Fitting a nanobody to SH3 domain-binding glutamic acid-rich-like protein 3

How do you bind a surface where hydrophobic side chains lie among glutamates and lysines, next to a glycine-rich turn that offers mostly backbone? A binder has to cover the nonpolar parts without stripping water from polar groups and leaving them unpaired. That was the problem at this site on SH3 domain-binding glutamic acid-rich-like protein 3 from Clupeocephala. Every structure here, and every gain, loss or lack of change, was computed rather than measured.

Target sequence: MRKGTARSDNIQPVSTPKLFAVSDLRKTPKKVKSQQAEVMRILESKSIKYELIDISVGGAVRDEMRSKSGNPTAIPPQIFNEDQYCGNYDMFSEAVEADTVEQFLKIA

Starting nanobody: QVQLQESGGGLVQAGGSLRLSCAASGSNSRILTMGWYRQAPGKQREFVAISSDDGPRYAGSVKGRFTISRDNAKNTVYLQMNSLEPEDTAVYYCNVLISLISYWGQGTQVTVSA

This is the structural model for those sequences.
């Protein structure tokens, strides 16, 4: 059995963006479903690695997302780099239109 | 610096049991979730079980056979794996979410022989 120090799986010089989303789509509003899917589609089309964090696993994860975004009623999708807030869907969409997605994600 | 110490893997016959454990140390921040994922050769890493303030959740393929539990005083998560099948053979990875940062263990091999 190997013991070791845990770190993020991403050992690249830049951190991996985290997409906070809901994986249980049965109870997810249509708007949230479509916005989450669009973020994922665009990130994948640009070959940008990201980690999906499912906020439906517990209230503590949702509350931390809301606290760190500075919006107590924030809804997914919400995007962070490490614990730094990047933005919500509208801000992401603006970055796509301006062709500044990598800057928005704090990876450029 | 966050450290994860995994143990409990090994070789077992089908129908047998193993108990995995993962202890987290090195952070003053609240641990939001602790859980287990696994990766079989040639496959992508897949969700197994996660423990949060809302209780446990399981992948459908392990429900009824695996039980996740958490000792908050020790910052340790356990995975009790019963009725093991050859299809459970994989490297099992501990995952913890501290604040908004995801940490992964180095993995422990579980091999279930027919």
């Amino acid at each position: 059995m190997r013991k070791g120090t845990a770190r993020s799986d991403n050992i690249q010089p830049v951190s991996t963006p985290k997409l906070f989303a809901v994986s249980d789509l049965r109870k997810t509003p249509k708007k949230v479903k479509s916005q989450q899917a669009e973020v994922m589609r665009i990130l994948e089309s640009k070959s940008i690695k990201y980690e999906l964090i499912d906020i439906s696993v517990g209230g503590a994860v949702r509350d931390e997302m809301r606290s760190k975004s500075g919006n107590p009623t924030a809804i997914p999708p919400q995007i962070f780099n490490e614990d730094q807030y990047c933005g919500n869907y509208d801000m992401f969409s603006e970055a796509v239109e301006a062709d500044t997605v990598e800057q928005f994600l704090k990876i450029a | 610096q966050v450290q994860l110490q995994e143990s409990g893997g090994g070789l077992v016959q089908a129908g047998g049991s193993l108990r995995l454990s993962c202890a987290a140390s090195g952070s003053n921040s609240r641990i939001l979730t602790m859980g287990w994922y696994r990766q079989a050769p040639g496959k992508q890493r897949e969700f197994v079980a996660i423990s949060s303030d809302d209780g446990p959740r399981y992948a459908g393929s392990v429900k009824g056979r695996f039980t996740i539990s958490r000792d908050n005083a020790k910052n340790t998560v356990y995975l009790q794996m019963n009725s093991l099948e050859p299809e459970d053979t994989a490297v099992y990875y501990c995952n913890v979410l501290i604040s908004l940062i995801s940490y992964w263990g180095q993995g422990t091999q579980v091999t279930v022989s027919a």

Numbering is sequential along each chain and follows no antibody scheme. Each variant was made from the current lead and compared with it.

The first variant combined D54E in CDR2 with S99G in CDR3, and predicted affinity rose. Binder Asp54 had rested against target Gly58, and the longer Glu54 kept that contact while adding a hydrogen bond to the backbone of target Gly59. Gly99 gave up serine's hydrogen bond to target Glu64, and the nanobody shifted. The new backbone bond may have outweighed that loss, although neither edit was tested alone. This became the current lead.

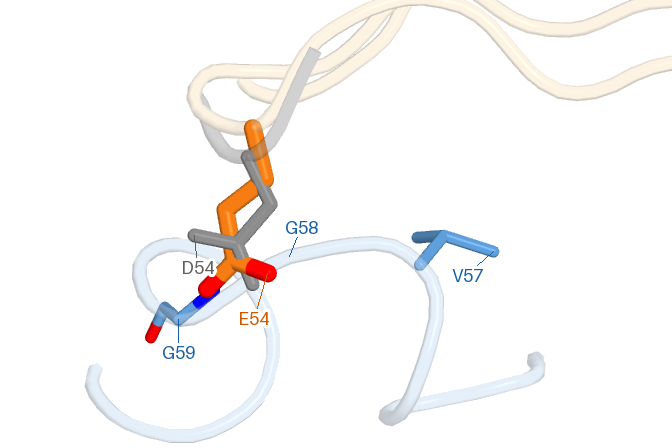
D54E beside target Val57, Gly58 and Gly59, with the old side chain in gray, the new one in orange and target residues in blue. These views use one predicted model apiece and draw its polar contacts as dashes; the description keeps to bonds found in a majority of the models.

With G99P and S102A, computed binding went down sharply. Binder Gly99 had only grazed target Glu64, while Ser102 had hydrogen-bonded to target Glu51. The variant could not be placed reliably on the target. Proline restricts the backbone and alanine lacks the hydroxyl for that bond, so either could have unsettled CDR3.

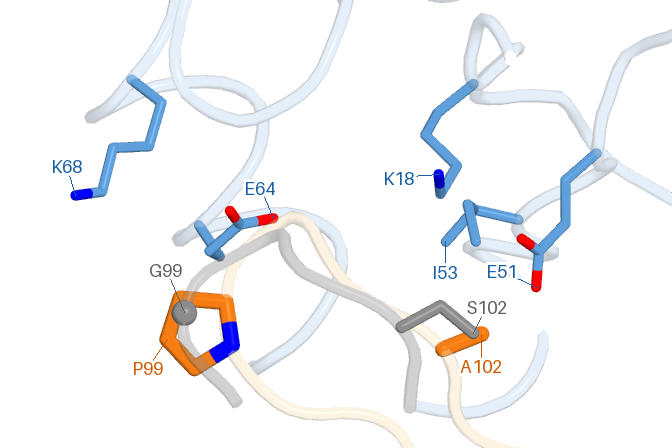
S102A and G99P with target Lys18, Glu51, Ile53, Glu64 and Lys68.

Pairing R30Y in CDR1 with Y103N in CDR3 brought a large decrease in predicted affinity. Binder Arg30 had just brushed target Ala60, and binder Tyr103 had no consistent partner, so the old contacts do not explain the result. The modelled complex was too uncertain to show new ones.

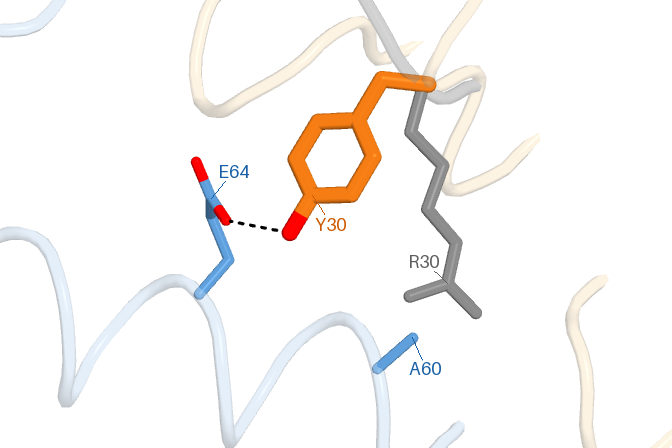
R30Y near target Ala60 and Glu64.

Next came L32M and I50V, and predicted affinity fell. In CDR1, Leu32 had lain against Val61 and Glu64 of the target helix, and methionine reached Ala60 as well. In CDR2, Val50 sat more firmly on target Val57 than isoleucine had. However, the nanobody moved, and its Asp53 lost contact with target Gly58. The extra packing may have come at the expense of the fit along the turn.

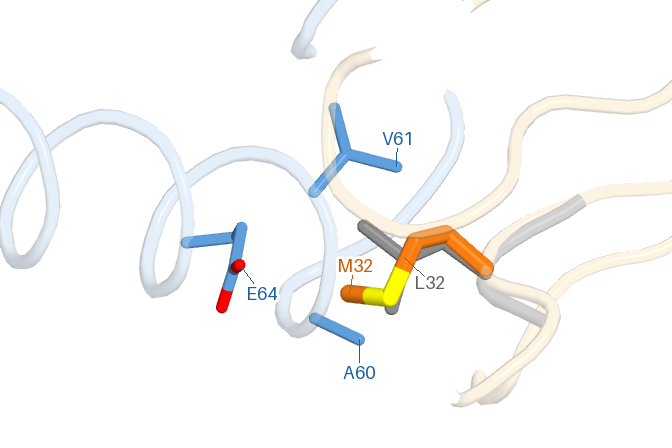
L32M against target Ala60, Val61 and Glu64.

The CDR3 edits L97F and S102K sent computed binding far down. Binder Leu97 had touched target Val61, and Ser102 had bonded to target Glu51. No dependable binding geometry emerged afterward. Lysine might seem a natural partner for glutamate, but it is much longer than serine, and phenylalanine may equally have crowded the space that leucine filled.

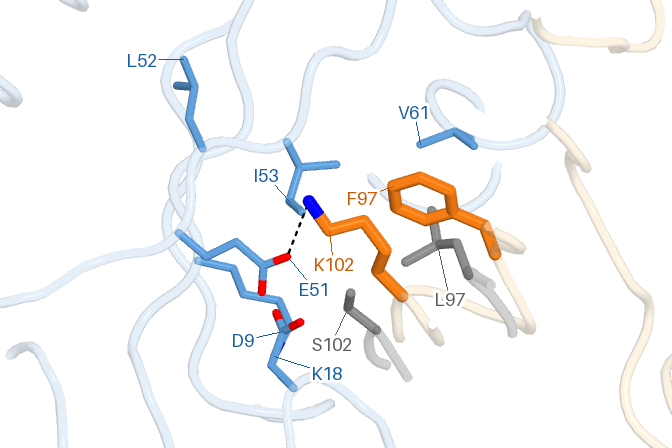
S102K and L97F among target residues including Lys18, Glu51, Ile53 and Val61.

After R57T and I101V, predicted affinity decreased. Arg57 in CDR2 had hydrogen-bonded to both the side chain and backbone of target Ser56 and leaned on target Val57, whereas the short threonine made no lasting contact. In CDR3, position 101 moved from target Asp83 to Glu82 as the pose changed. Losing arginine's reach seems the likelier cause, though the edits were not separated.

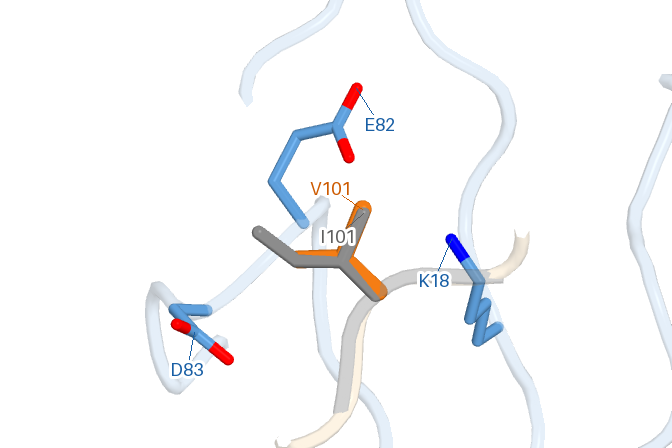
I101V near target Lys18, Glu82 and Asp83.

In the variant with S52D and Y103H, computed binding went down by a wide margin. Ser52 in CDR2 had nestled against target Val57 and hydrogen-bonded to its backbone, while binder Tyr103 had no regular contact. The new complex could not be modelled with confidence. A charged aspartate may fit poorly where a small hydroxyl met the backbone, but the histidine could have contributed too.

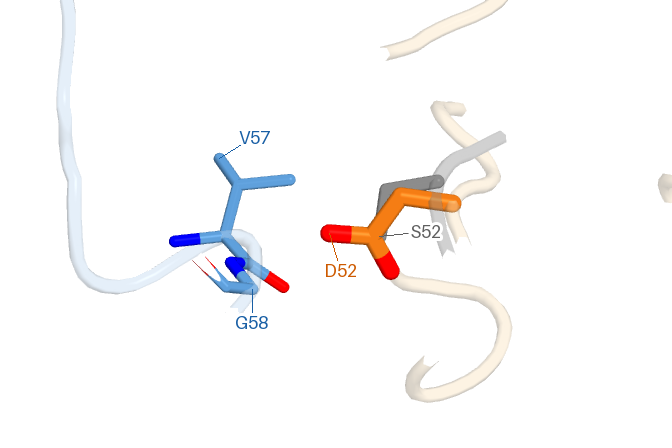
S52D beside target Val57 and Gly58.

I101H alone left predicted affinity essentially unchanged. Isoleucine had rested on target Asp83, while histidine hydrogen-bonded to it and lay against Glu82. A polar ring suits that acidic loop, but the nanobody also shifted, gaining contacts such as its Leu97 with target Ile53 and losing others such as its Asp53 with target Gly58. These changes may have cancelled out, and the current lead kept Ile101.

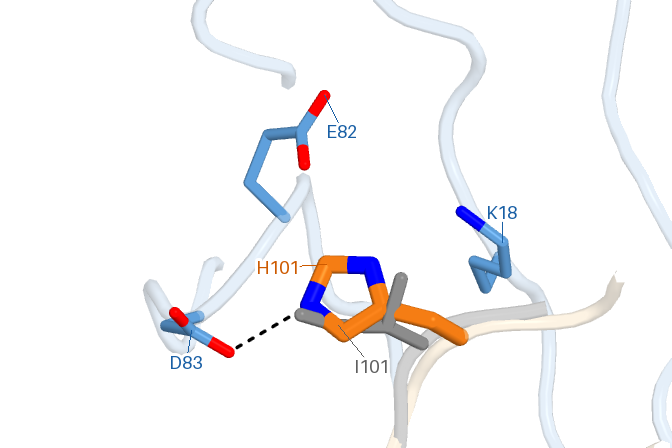
I101H beside target Lys18, Glu82 and Asp83.

The single edit L100V made computed binding go up. Leu100 in CDR3 had sat against target Phe20, Phe80, Glu64 and Lys68. Valine kept both aromatic rings and the lysine but traded Glu64 for Asp83, and in the adjusted pose binder Trp104 settled against target Glu51. The shorter hydrophobic side chain probably let the loop seat more comfortably. Val100 was carried forward in the current lead.

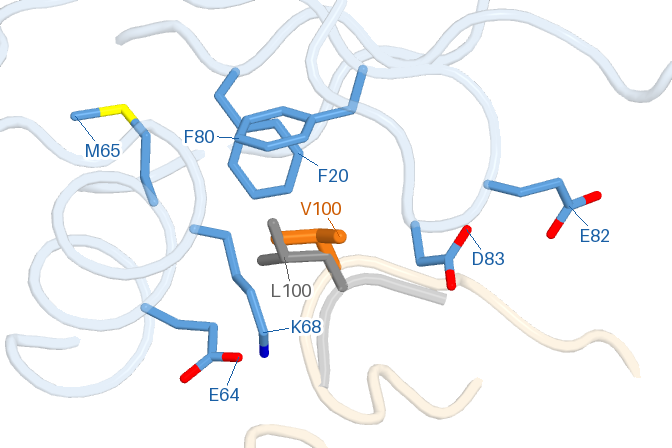
L100V among target residues including Phe20, Glu64, Lys68, Phe80 and Asp83.

When L32Y was combined with S102G, predicted affinity fell steeply. Binder Leu32 had covered target Val61 and Glu64, while Ser102 had touched target Lys18 and bonded to Glu51. The new placement was unreliable. Tyrosine may have been too bulky against the helix, and glycine both removes a hydroxyl and loosens the backbone.

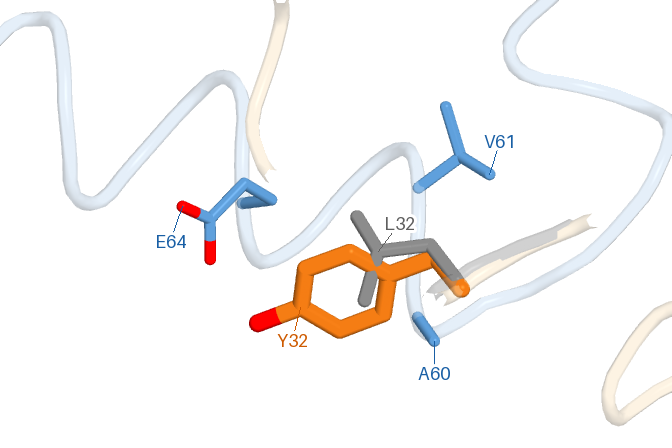
L32Y laid onto the earlier design's pose, with target Ala60, Val61 and Glu64.

A variant carrying R30I and L32W showed a large drop in computed binding. Binder Arg30 had made only glancing contact with target Ala60, whereas binder Leu32 lay directly on the target helix at Val61 and Glu64. With no trustworthy complex to inspect, crowding by tryptophan is a reasonable guess, but removing the arginine could also have mattered.

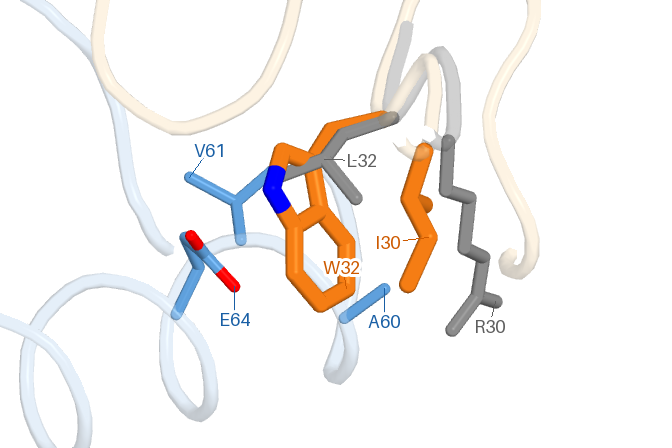
L32W and R30I laid onto the earlier design's pose, with target Ala60, Val61 and Glu64.

For E54D with V100F, predicted affinity decreased greatly. The first edit shortened the side chain that had reached the backbone of target Gly59. The second put a large ring where valine had met target Phe20, Lys68, Phe80 and Asp83. No convincing pose was found. Aromatic partners help only if there is room, which may have been lacking here.

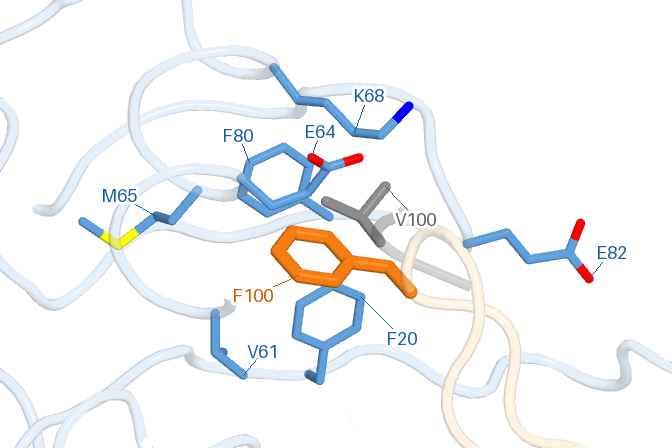
V100F with target residues including Phe20, Glu64, Lys68 and Phe80.

N28T and G99S were tried together, and predicted affinity increased. Binder position 28 had no stable target contact before or after. The restored Ser99 lay against target Glu64 and hydrogen-bonded to it, where glycine had hardly reached. Binder Arg30 also formed a salt bridge with that glutamate, and Val100 gained a backbone hydrogen bond to target Lys18. This points toward serine, and suggests that the first variant improved despite losing it, though an indirect effect of Thr28 cannot be excluded. Both edits joined the current lead.

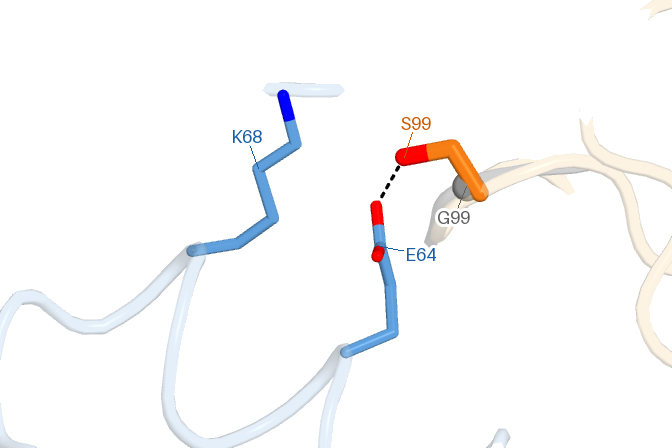
G99S beside target Glu64 and Lys68.

With L32S alone, computed binding went down a long way. Leucine had spanned target Ala60, Val61 and Glu64, but serine reached only Val61. The nanobody shifted, and its Trp104 lost both packing and a hydrogen bond with target Glu51. Leucine's nonpolar bulk therefore appears to cover the helix and help position the rest of the interface.

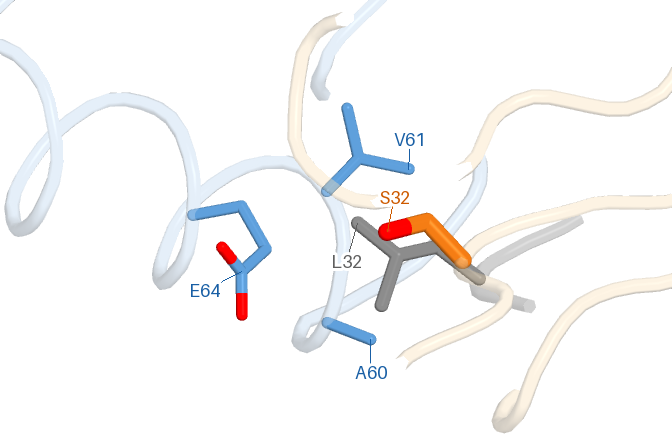
L32S against target Ala60, Val61 and Glu64.

Combining S52V with V100Y produced a steep fall in predicted affinity. Valine at binder position 52 lacks the hydroxyl with which serine could bond to the backbone of target Val57. Tyrosine is much larger than binder Val100, which had fitted against target Phe20, Lys68 and Phe80. The resulting pose was too doubtful to interpret, so a lost bond, crowding or both may have been responsible.

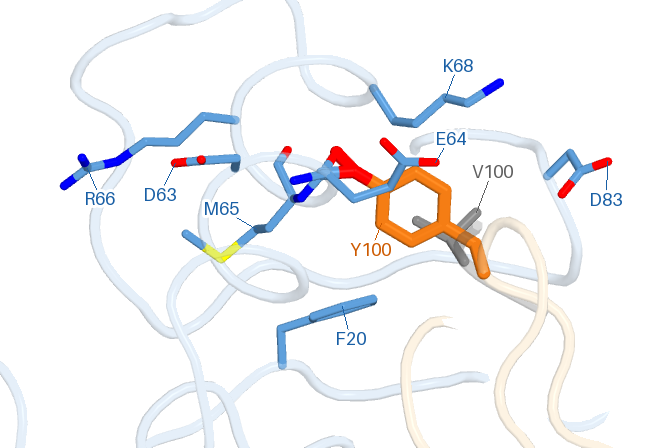
V100Y with target residues including Phe20, Glu64, Lys68 and Asp83.

The CDR1 edit T33W lowered predicted affinity. Threonine had skimmed target Val57 and Val61, and tryptophan pressed against both as well as Ile53. Meanwhile, binder Leu32 lost target Ala60, binder Asp53 lost target Gly58, and the Val100 backbone bond to target Lys18 disappeared. The ring suited the hydrophobic patch chemically but seems to have disturbed the contacts around it.

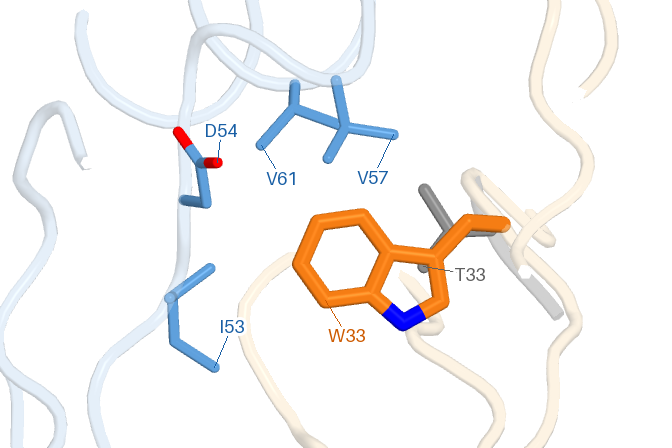
T33W with target Ile53, Asp54, Val57 and Val61.

Following S99R, predicted affinity fell sharply. Arginine still lay against target Glu64, but it lost serine's hydrogen bond and formed no salt bridge in return. Binder Ser102 picked up contact with target Lys18, while the Val100 backbone lost its bond to that lysine. The long side chain apparently could not aim its charge at so close a partner.

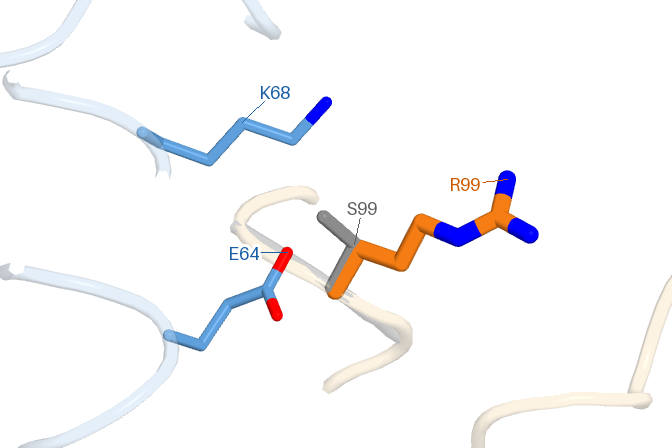
S99R near target Glu64 and Lys68.

The best design overall was the one produced by N28T and G99S, with predicted affinity far above that of the starting nanobody. Because position 99 had returned to serine, its net edits were N28T, D54E and L100V.

Final sequence: QVQLQESGGGLVQAGGSLRLSCAASGSTSRILTMGWYRQAPGKQREFVAISSDEGPRYAGSVKGRFTISRDNAKNTVYLQMNSLEPEDTAVYYCNVLISVISYWGQGTQVTVSA

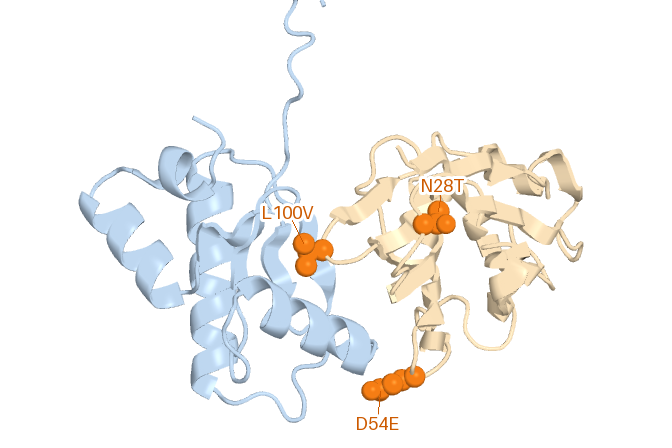
The final complex, with the target in pale blue, the binder in pale orange and side chains that differ from the start as orange spheres.

Along the target's Ser56 to Ala60 stretch, the predictions favored CDR2 side chains that hydrogen-bond to backbone: Ser52, Asp53, Glu54 and the long Arg57. Over the nonpolar patches they favored moderately sized aliphatic residues, with binder Leu32 on the helix, Leu97 on target Ile53 and Val61, and the compact Val100 on target Phe20 and Phe80. The target's glutamates took well-placed polar partners, namely binder Ser99 and Arg30 for Glu64, and binder Ser102 and Trp104 for Glu51.

The clearest things to avoid, because they were modelled singly, were serine at binder position 32, tryptophan at 33 and arginine at 99. Paired edits also argued, less directly, against aromatic rings at 32, 97 and 100 and against replacing Arg30, Ser52, Arg57 or Ser102. In these predictions, an added contact was worth little if it displaced those already holding the loops in place.